The starting design is a 91-residue helical minibinder directed at a transcriptional repressor from Candidatus Nealsonbacteria. All structures and binding effects described here come from computation, not measurement.

Target sequence, possibly one domain of the protein: MITIMKERITPQKTFIISYLRNVKTHPTAEEVYEAAKRSMPKISRGTVYRILGELKKRGDIKAILTKGFVHFDADTSPHSHFICEACGKVIDVSGICSKCGILKNKKLKVGKINYYNIHFYGKCKNCMLRLQKRT

Starting binder sequence: DVEEIIDGLEQLREWARLMADVIADYDDPDARELRAMFGRLERVLRAALRARGSDRLARLYARFLRDFDEFVDAYKDYMKRRRRRRARRRR

Predicted complex (target, then binder):
């Protein structure tokens, strides 16, 4: 019988939250599943995906859409990411865009902005080096 | 706790829908098979929505979870092969 995760505090939910808070790698749902399976070998993929969906819906984690996979970040504060279009790696980008006109536009007609994210897309250094070696 | 089971299945279907959407405009045979696998997940969910009795719902729930596992594995393998293929064709 499979226990369906809901609003209760469970070892599975506690593990996933703690794992996401302790890593800086922006893991995919599958990477979270592999980590959870090492600690709790009988955990199902369905349980992990349901917990991640619940945590995202509550605002406890953020989802970062990349080409083909969703990555997760327990740091919900404003910051930027670089997304490699070749391998899907998600890398934190330090700094803020202090010269963005949109951020300085006090006449924005959208209400109160609570946070923002900037996503950069391209090819990471490892993927660029790998392509050069293959040519 | 039928509502909780159904809500869990619908959440998993939404994850599968996101993956199916990524490949929606791909036209190779493997992408078409992945979309067909997603269609099967939706049919099992619809059957679960109509299920009478806890035994039938439990069987459909288990079937959905197995089909979901198969879909995610196939999607991962497909995307990994596609990235390798694209990397080799560049330069």
């Amino acid at each position: 019988m499979i226990t369906i995760m809901k609003e209760r505090i469970t070892p599975q939910k506690t593990f996933i939250i703690s794992y996401l808070r302790n890593v800086k790698t922006h893991p995919t749902a599958e990477e979270v599943y592999e980590a959870a399976k090492r600690s709790m070998p009988k955990i199902s993929r369905g349980t992990v995906y349901r917990i991640l969906g619940e945590l995202k819906k509550r605002g406890d984690i953020k989802a970062i859409l990349t080409k083909g996979f969703v990555h997760f970040d327990a740091d919900t504060s404003p910051h930027s990411h670089f997304i490699c279009e070749a391998c899907g790696k998600v890398i934190d980008v330090s700094g803020i865009c202090s010269k963005c006109g949109i951020l300085k536009n006090k006449k924005l007609k959208v209400g109160k902005i609570n946070y923002y994210n900037i996503h950069f897309y391209g090819k990471c250094k490892n993927c660029m080096l790998r392509l050069q070696k293959r040519t | 706790d039928v509502e909780e089971i159904i809500d869990g299945l619908e959440q998993l279907r939404e994850w599968a829908r996101l993956m199916a959407d990524v490949i929606a405009d791909y036209d190779d045979p493997d992408a078409r098979e992945l979309r067909a696998m997603f269609g099967r997940l939706e049919r099992v969910l619809r059957a679960a929505l109509r299920a009478r009795g806890s035994d039938r719902l439990a069987r459909l729930y288990a079937r959905f979870l197995r089909d979901f596992d198969e879909f995610v594995d196939a999607y991962k393998d497909y995307m990994k092969r596609r990235r390798r293929r694209r990397a080799r064709r560049r330069r």

The binder rests on its first and third helices. On helix 1, L12 and W15 lie against the target helix carrying G46, Y49 and R50. On helix 3, D69 and D73 form salt bridges with target R45, while Y75 and M79 reach the target loop at G68 and F69. This design is the first lead.

## Design 1

Q: Binder M79, on helix 3, rests against target F69. What does M79N do?

A: Predicted affinity decreases, and M79 stays. Asparagine only grazes F69, probably being too short and polar to cover the ring.

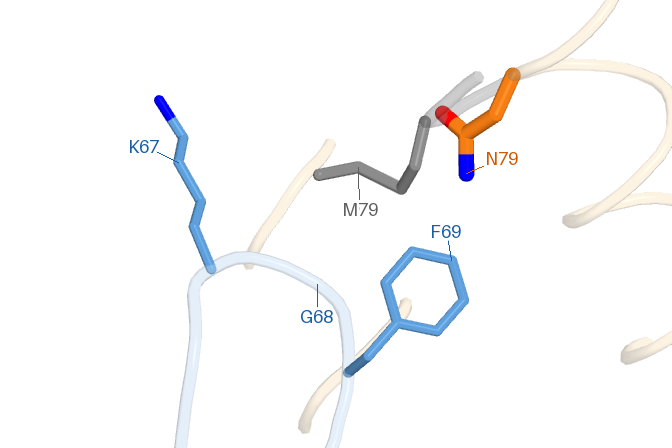
M79N beside target K67, G68 and F69, with the old side chain gray, the new one orange and target residues blue. Only one of the repeated predictions is pictured each time, with dashes for its possible hydrogen bonds; the text goes by what most predictions agree on, which may be fewer bonds.

## Design 2

Q: On helix 3, K76 forms a salt bridge with target E30 and lies near the positive target R45. How does K76T fare?

A: It is predicted to bind more tightly and becomes the current lead. Threonine still touches E30, without the salt bridge, and binder F68 loses contact with R45. Relief from repulsion by R45 may outweigh those losses.

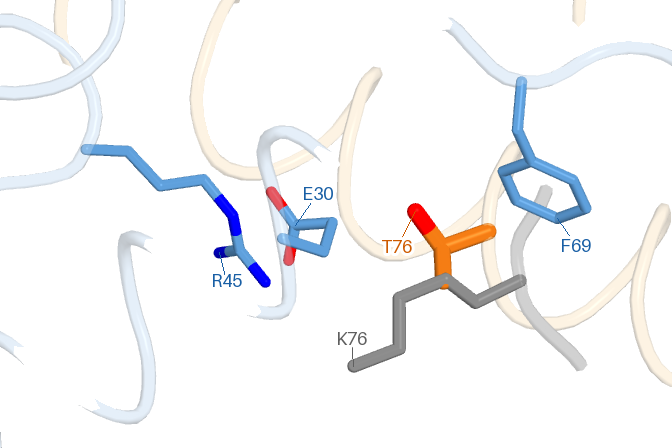
K76T with target E30, R45 and F69.

## Design 3

Q: Binder L65, on helix 3, only brushes target R50. What follows from L65K?

A: It is expected to hurt and is dropped. Lysine finds no lasting partner, although binder F68 regains target R45 and binder D73 nears the like-charged target E30. A positive charge probably sits poorly beside the target's arginines.

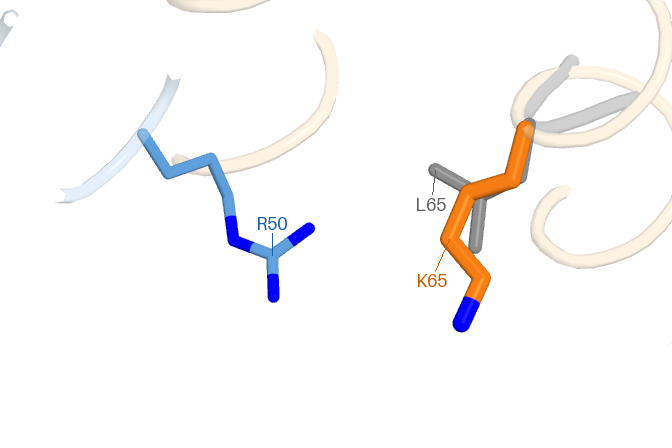
L65K near target R50.

## Design 4

Q: W15, on helix 1, hydrogen-bonds to the backbone of target Y49 and nestles against Y49, V70 and F72. K80, on helix 3, grazes target F69. How does W15I+K80F compare?

A: It is a far poorer predicted binder, so the lead stands. No reliable bound arrangement emerges. Losing tryptophan's broad ring and hydrogen bond is a plausible cause, but K80F may contribute.

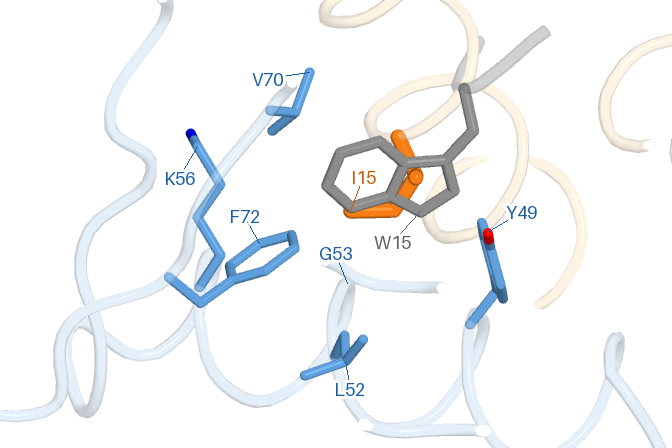
W15I with target Y49, L52, G53, K56, V70 and F72.

## Design 5

Q: Y75, on helix 3, lies against target G68 and hydrogen-bonds to its backbone. What happens with Y75H?

A: The design is predicted to bind more weakly, and Y75 remains. Histidine scarcely reaches G68, though binder M79 now touches it. The shorter side chain probably cannot span the distance to that backbone.

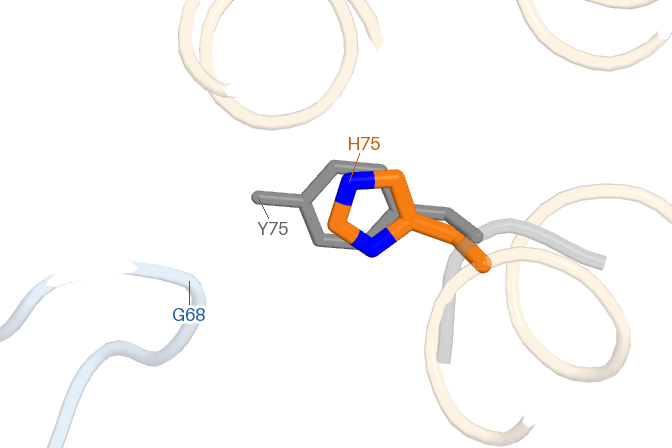
Y75H beside target G68.

## Design 6

Q: G8, on helix 1, makes glancing contact with target R50. What does G8L change?

A: Predicted affinity is about the same, and G8 stays. Leucine leans on R50, but binder L12 loses target Y49 and R50, and binder Y61 loses its hydrogen bond to R50. The gains and losses may cancel.

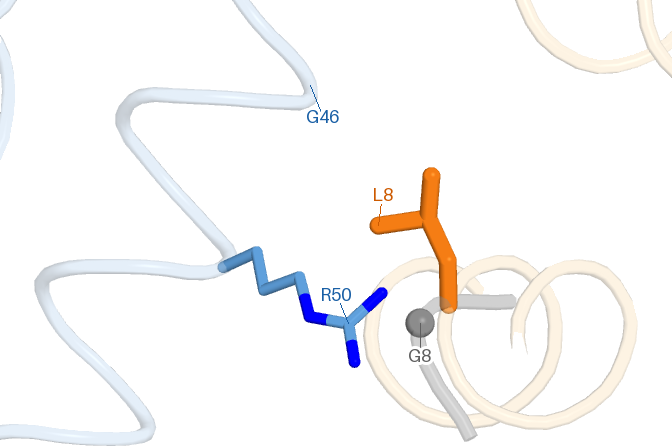
G8L with target G46 and R50.

## Design 7

Q: L12, on helix 1, fits against target G46, Y49 and R50. How does L12W perform?

A: It underperforms badly in silico and is discarded. Tryptophan hydrogen-bonds to the G46 backbone and still touches R50, but loses Y49, while binder Y61 loses its bond to R50. The ring is probably too bulky here.

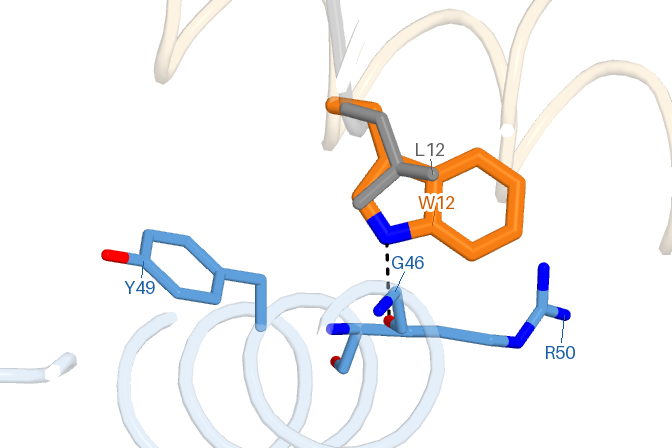
L12W against target G46, Y49 and R50.

## Design 8

Q: What about L12F, replacing the same leucine against target G46, Y49 and R50?

A: Predicted affinity decreases, so leucine is retained. Phenylalanine keeps the same partners, so contacts alone do not explain this. Taken with L12W, it suggests that the fit worsens as the side chain grows.

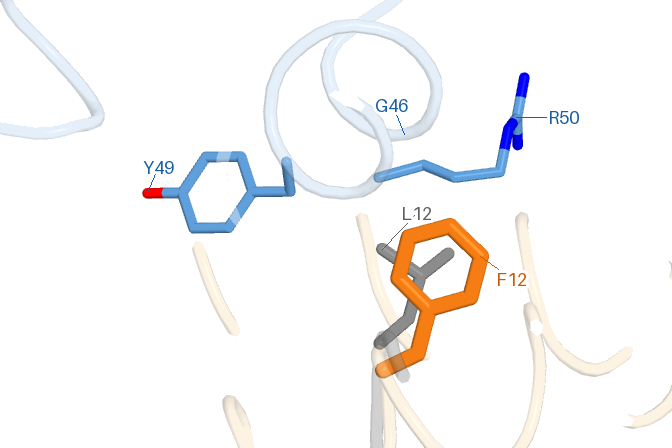
L12F against target G46, Y49 and R50.

## Design 9

Q: Binder W15 contacts target Y49, V70 and F72, and Y61, on helix 3, hydrogen-bonds to target R50. What does W15E+Y61F do?

A: It is predicted to bind much more weakly, and neither mutation is kept. E15 touches only Y49, without the backbone bond, and F61 has no steady partner. Putting a charge on a hydrophobic patch is the likelier problem, though the mutations are not separated.

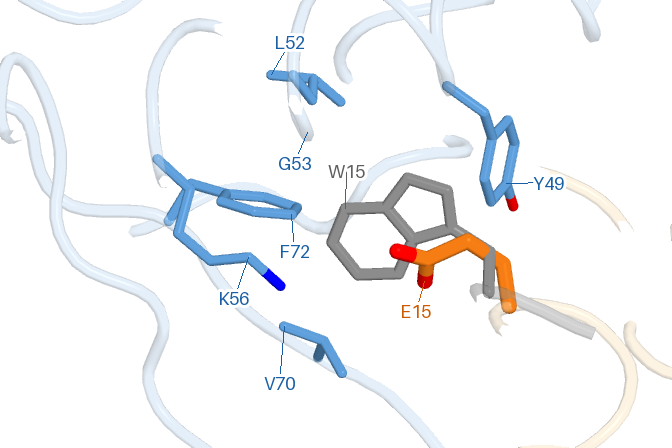
W15E with target Y49, L52, G53, K56, V70 and F72.

## Design 10

Q: D73, on helix 3, forms a salt bridge with target R45. How does D73N compare?

A: It performs about equally in silico, and D73 stays. Asparagine hardly meets R45. The bridge may be dispensable because binder D69 also pairs with that arginine.

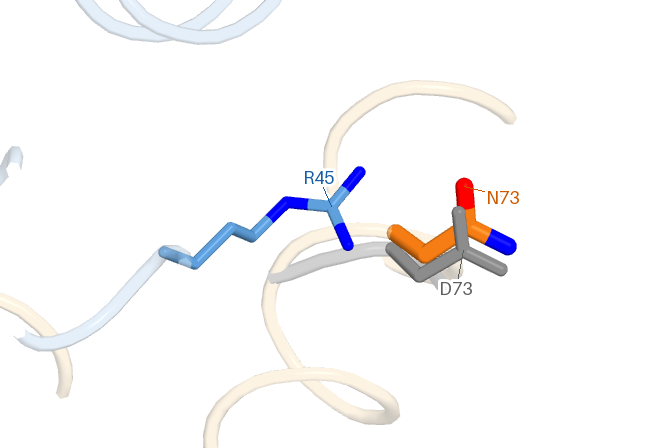
D73N beside target R45.

## Design 11

Q: V22, on helix 1, touches target G68. What comes of V22L?

A: Predicted binding is essentially unchanged, as is the lead. Leucine reaches target L65 as well as G68, while binder Y61 loses its bond to target R50. The extra hydrophobic contact seems to bring little net benefit.

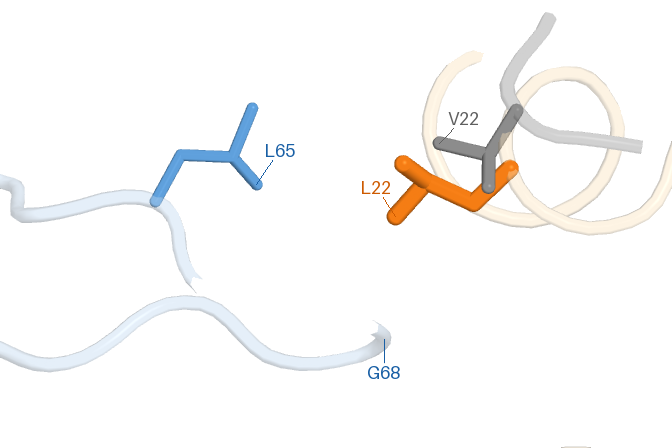
V22L with target L65 and G68.

## Design 12

Q: Q11, on helix 1, skims target R50, G53 and E54, and binder L65 brushes R50. How does Q11I+L65D fare?

A: It outperforms the current lead in silico, and both mutations carry forward. I11 settles against target R50, G53, E54 and K57, and D65 hydrogen-bonds to target S44. Binder D73 gains packing against target R45, while Y61 loses its bond to R50. Closer packing, an acid near a positive surface, or both could be responsible.

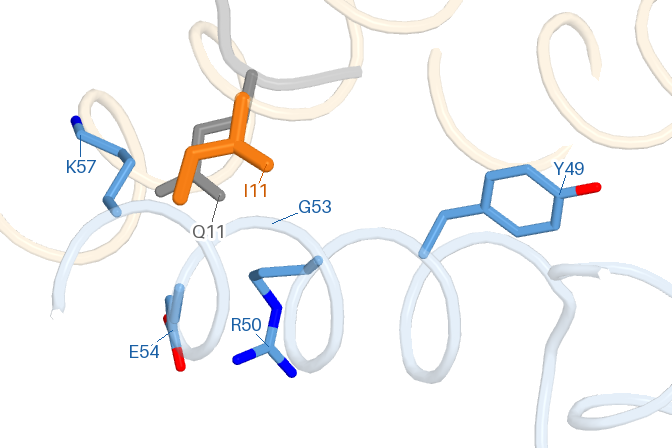
Q11I with target Y49, R50, G53, E54 and K57.

## Design 13

Q: Binder L12 sits against target G46, Y49 and R50, and binder D65 bonds to target S44. What follows from L12R+D65Y?

A: Predicted affinity decreases sharply, and the pair is dropped. R12 bonds to the G46 backbone but loses Y49 and brings positive charge beside R50. Y65 has no stable contact, and binder D69 trades its salt bridge with target R45 for a bond to the G46 backbone. Repulsion and lost contacts may both matter, so neither mutation can be blamed alone.

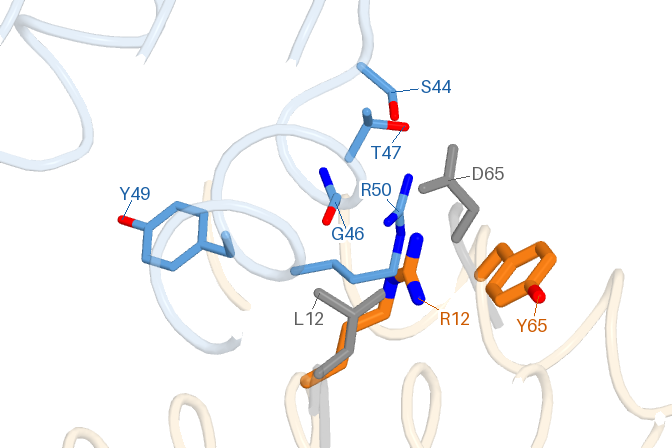
L12R+D65Y with target S44, G46, T47, Y49 and R50.

## Design 14

Q: D1, at the binder's amino terminus, has no steady target contact. What does D1N do?

A: Predicted affinity holds level, and D1 remains. Asparagine also finds no partner, so this charge probably matters little.

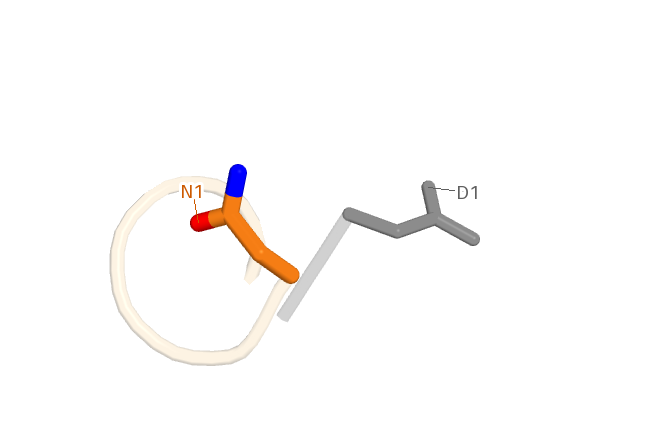
D1N, with no target residue close enough to draw.

## Design 15

Q: A47, on helix 2, makes no lasting contact with the target. How does A47R perform?

A: It is a comparable predicted binder and is not adopted. The arginine also stays clear of the target, suggesting a position outside the interface, although binder R90 moves near the like-charged target K123.

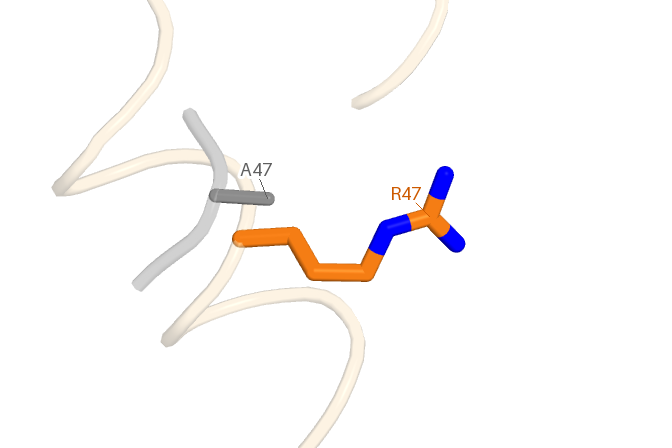
A47R, with no target residue within drawing range.

## Design 16

Q: R83, late in helix 3, touches target C87 and hydrogen-bonds to its backbone. What happens with R83N?

A: Predicted affinity increases, making this the current lead. Asparagine instead touches target K67 and bonds to its backbone, while binder V22 and D73 lose packing against target G68 and R45, respectively. A short, neutral amide may suit this lysine-bearing loop better than arginine does.

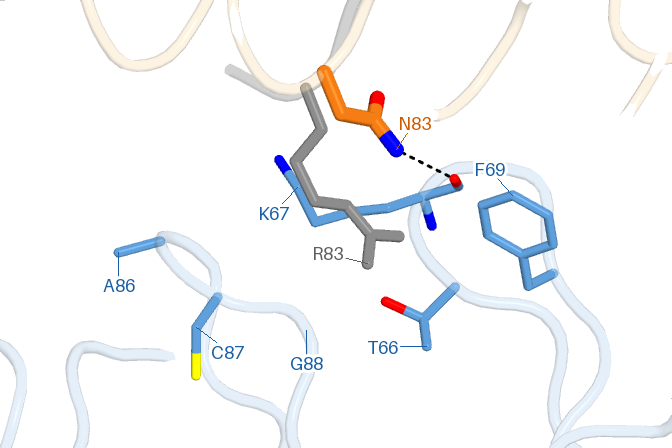
R83N with target T66, K67, F69, A86, C87 and G88.

## Design 17

Q: E14, on helix 1, just reaches target K57. How does E14D compare?

A: It is expected neither to help nor to hurt, and E14 stays. Aspartate has no steady contact, while binder W15 shifts from target A29 toward L52 and G53. The glancing K57 contact probably contributes little.

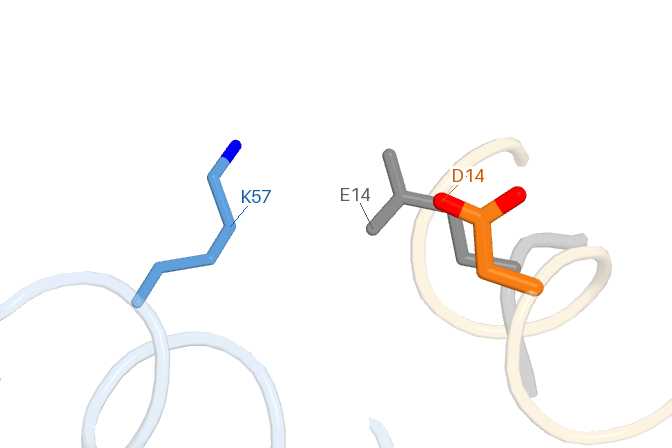
E14D near target K57.

## Design 18

Q: In the current lead, I11 lies against target R50, G53 and E54. What does I11E do?

A: The two designs are about even in silico, so I11 remains. Glutamate keeps G53 and forms a salt bridge with target K57, and binder Y61 regains its bond to R50. These polar interactions may make up for the lost packing.

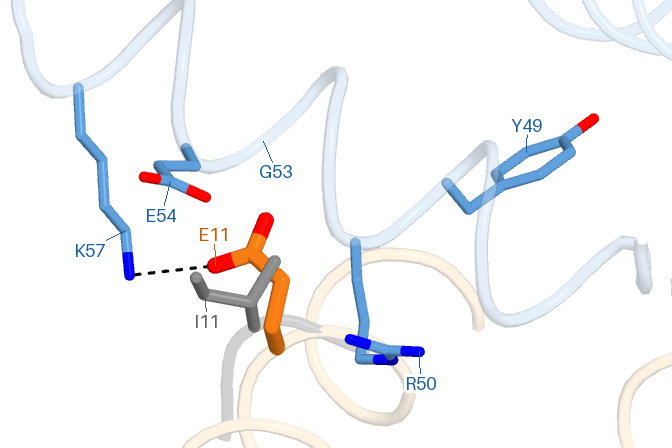
I11E with target Y49, R50, G53, E54 and K57.

## Design 19

Q: R90, in the binder's tail, has no steady partner on the target. What comes of R90K?

A: Predicted binding barely changes, and R90 is kept. Lysine preserves the charge and also makes no lasting contact, which likely explains the tie.

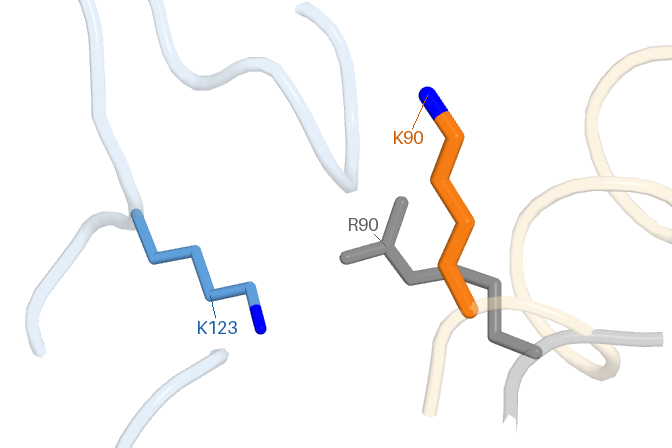
R90K near target K123.

## The final design and what the target favors

The best design carries Q11I+L65D+K76T+R83N. It is predicted to bind far more tightly than the start, with a confidently modelled interface.

Final binder sequence: DVEEIIDGLEILREWARLMADVIADYDDPDARELRAMFGRLERVLRAALRARGSDRLARLYARFDRDFDEFVDAYTDYMKRRNRRRARRRR

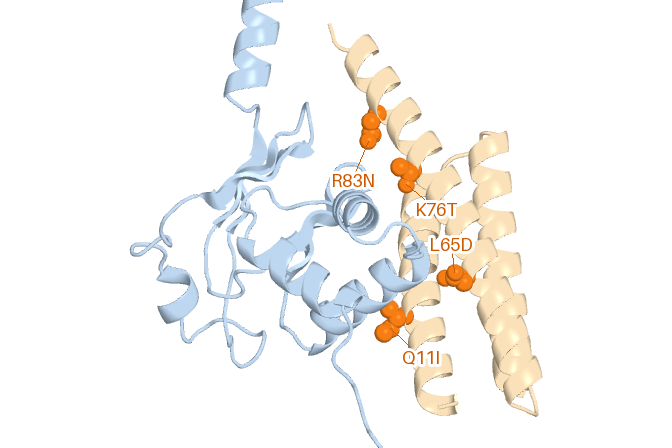
The final complex, with the target pale blue, the binder pale orange and side chains that differ from the start as orange spheres.

On helix 1, the predictions favor hydrophobic packing around target Y49. Leucine at binder position 12 fits beside target G46, and tryptophan at 15 spans target Y49, V70 and F72 while bonding to the backbone. Binder L18, M19, F68 and V72 complete this patch, though they are untested. Position 11 accepts either isoleucine for packing or glutamate for pairing with target K57.

On helix 3, they favor tyrosine at 75, methionine at 79 and asparagine at 83 along the target's K67–F69 loop, with neutral threonine at 76. Binder D69 and D73 pair with target R45, although the charge at 73 appears optional. Aspartate at 65 is favored together with Q11I, but its own contribution is unresolved.

The predictions argue against aromatic bulk at binder position 12, shorter polar replacements at 75 and 79, and positive charge near target R45 and R50. Replacing W15 also looks costly, though that evidence comes from paired mutations.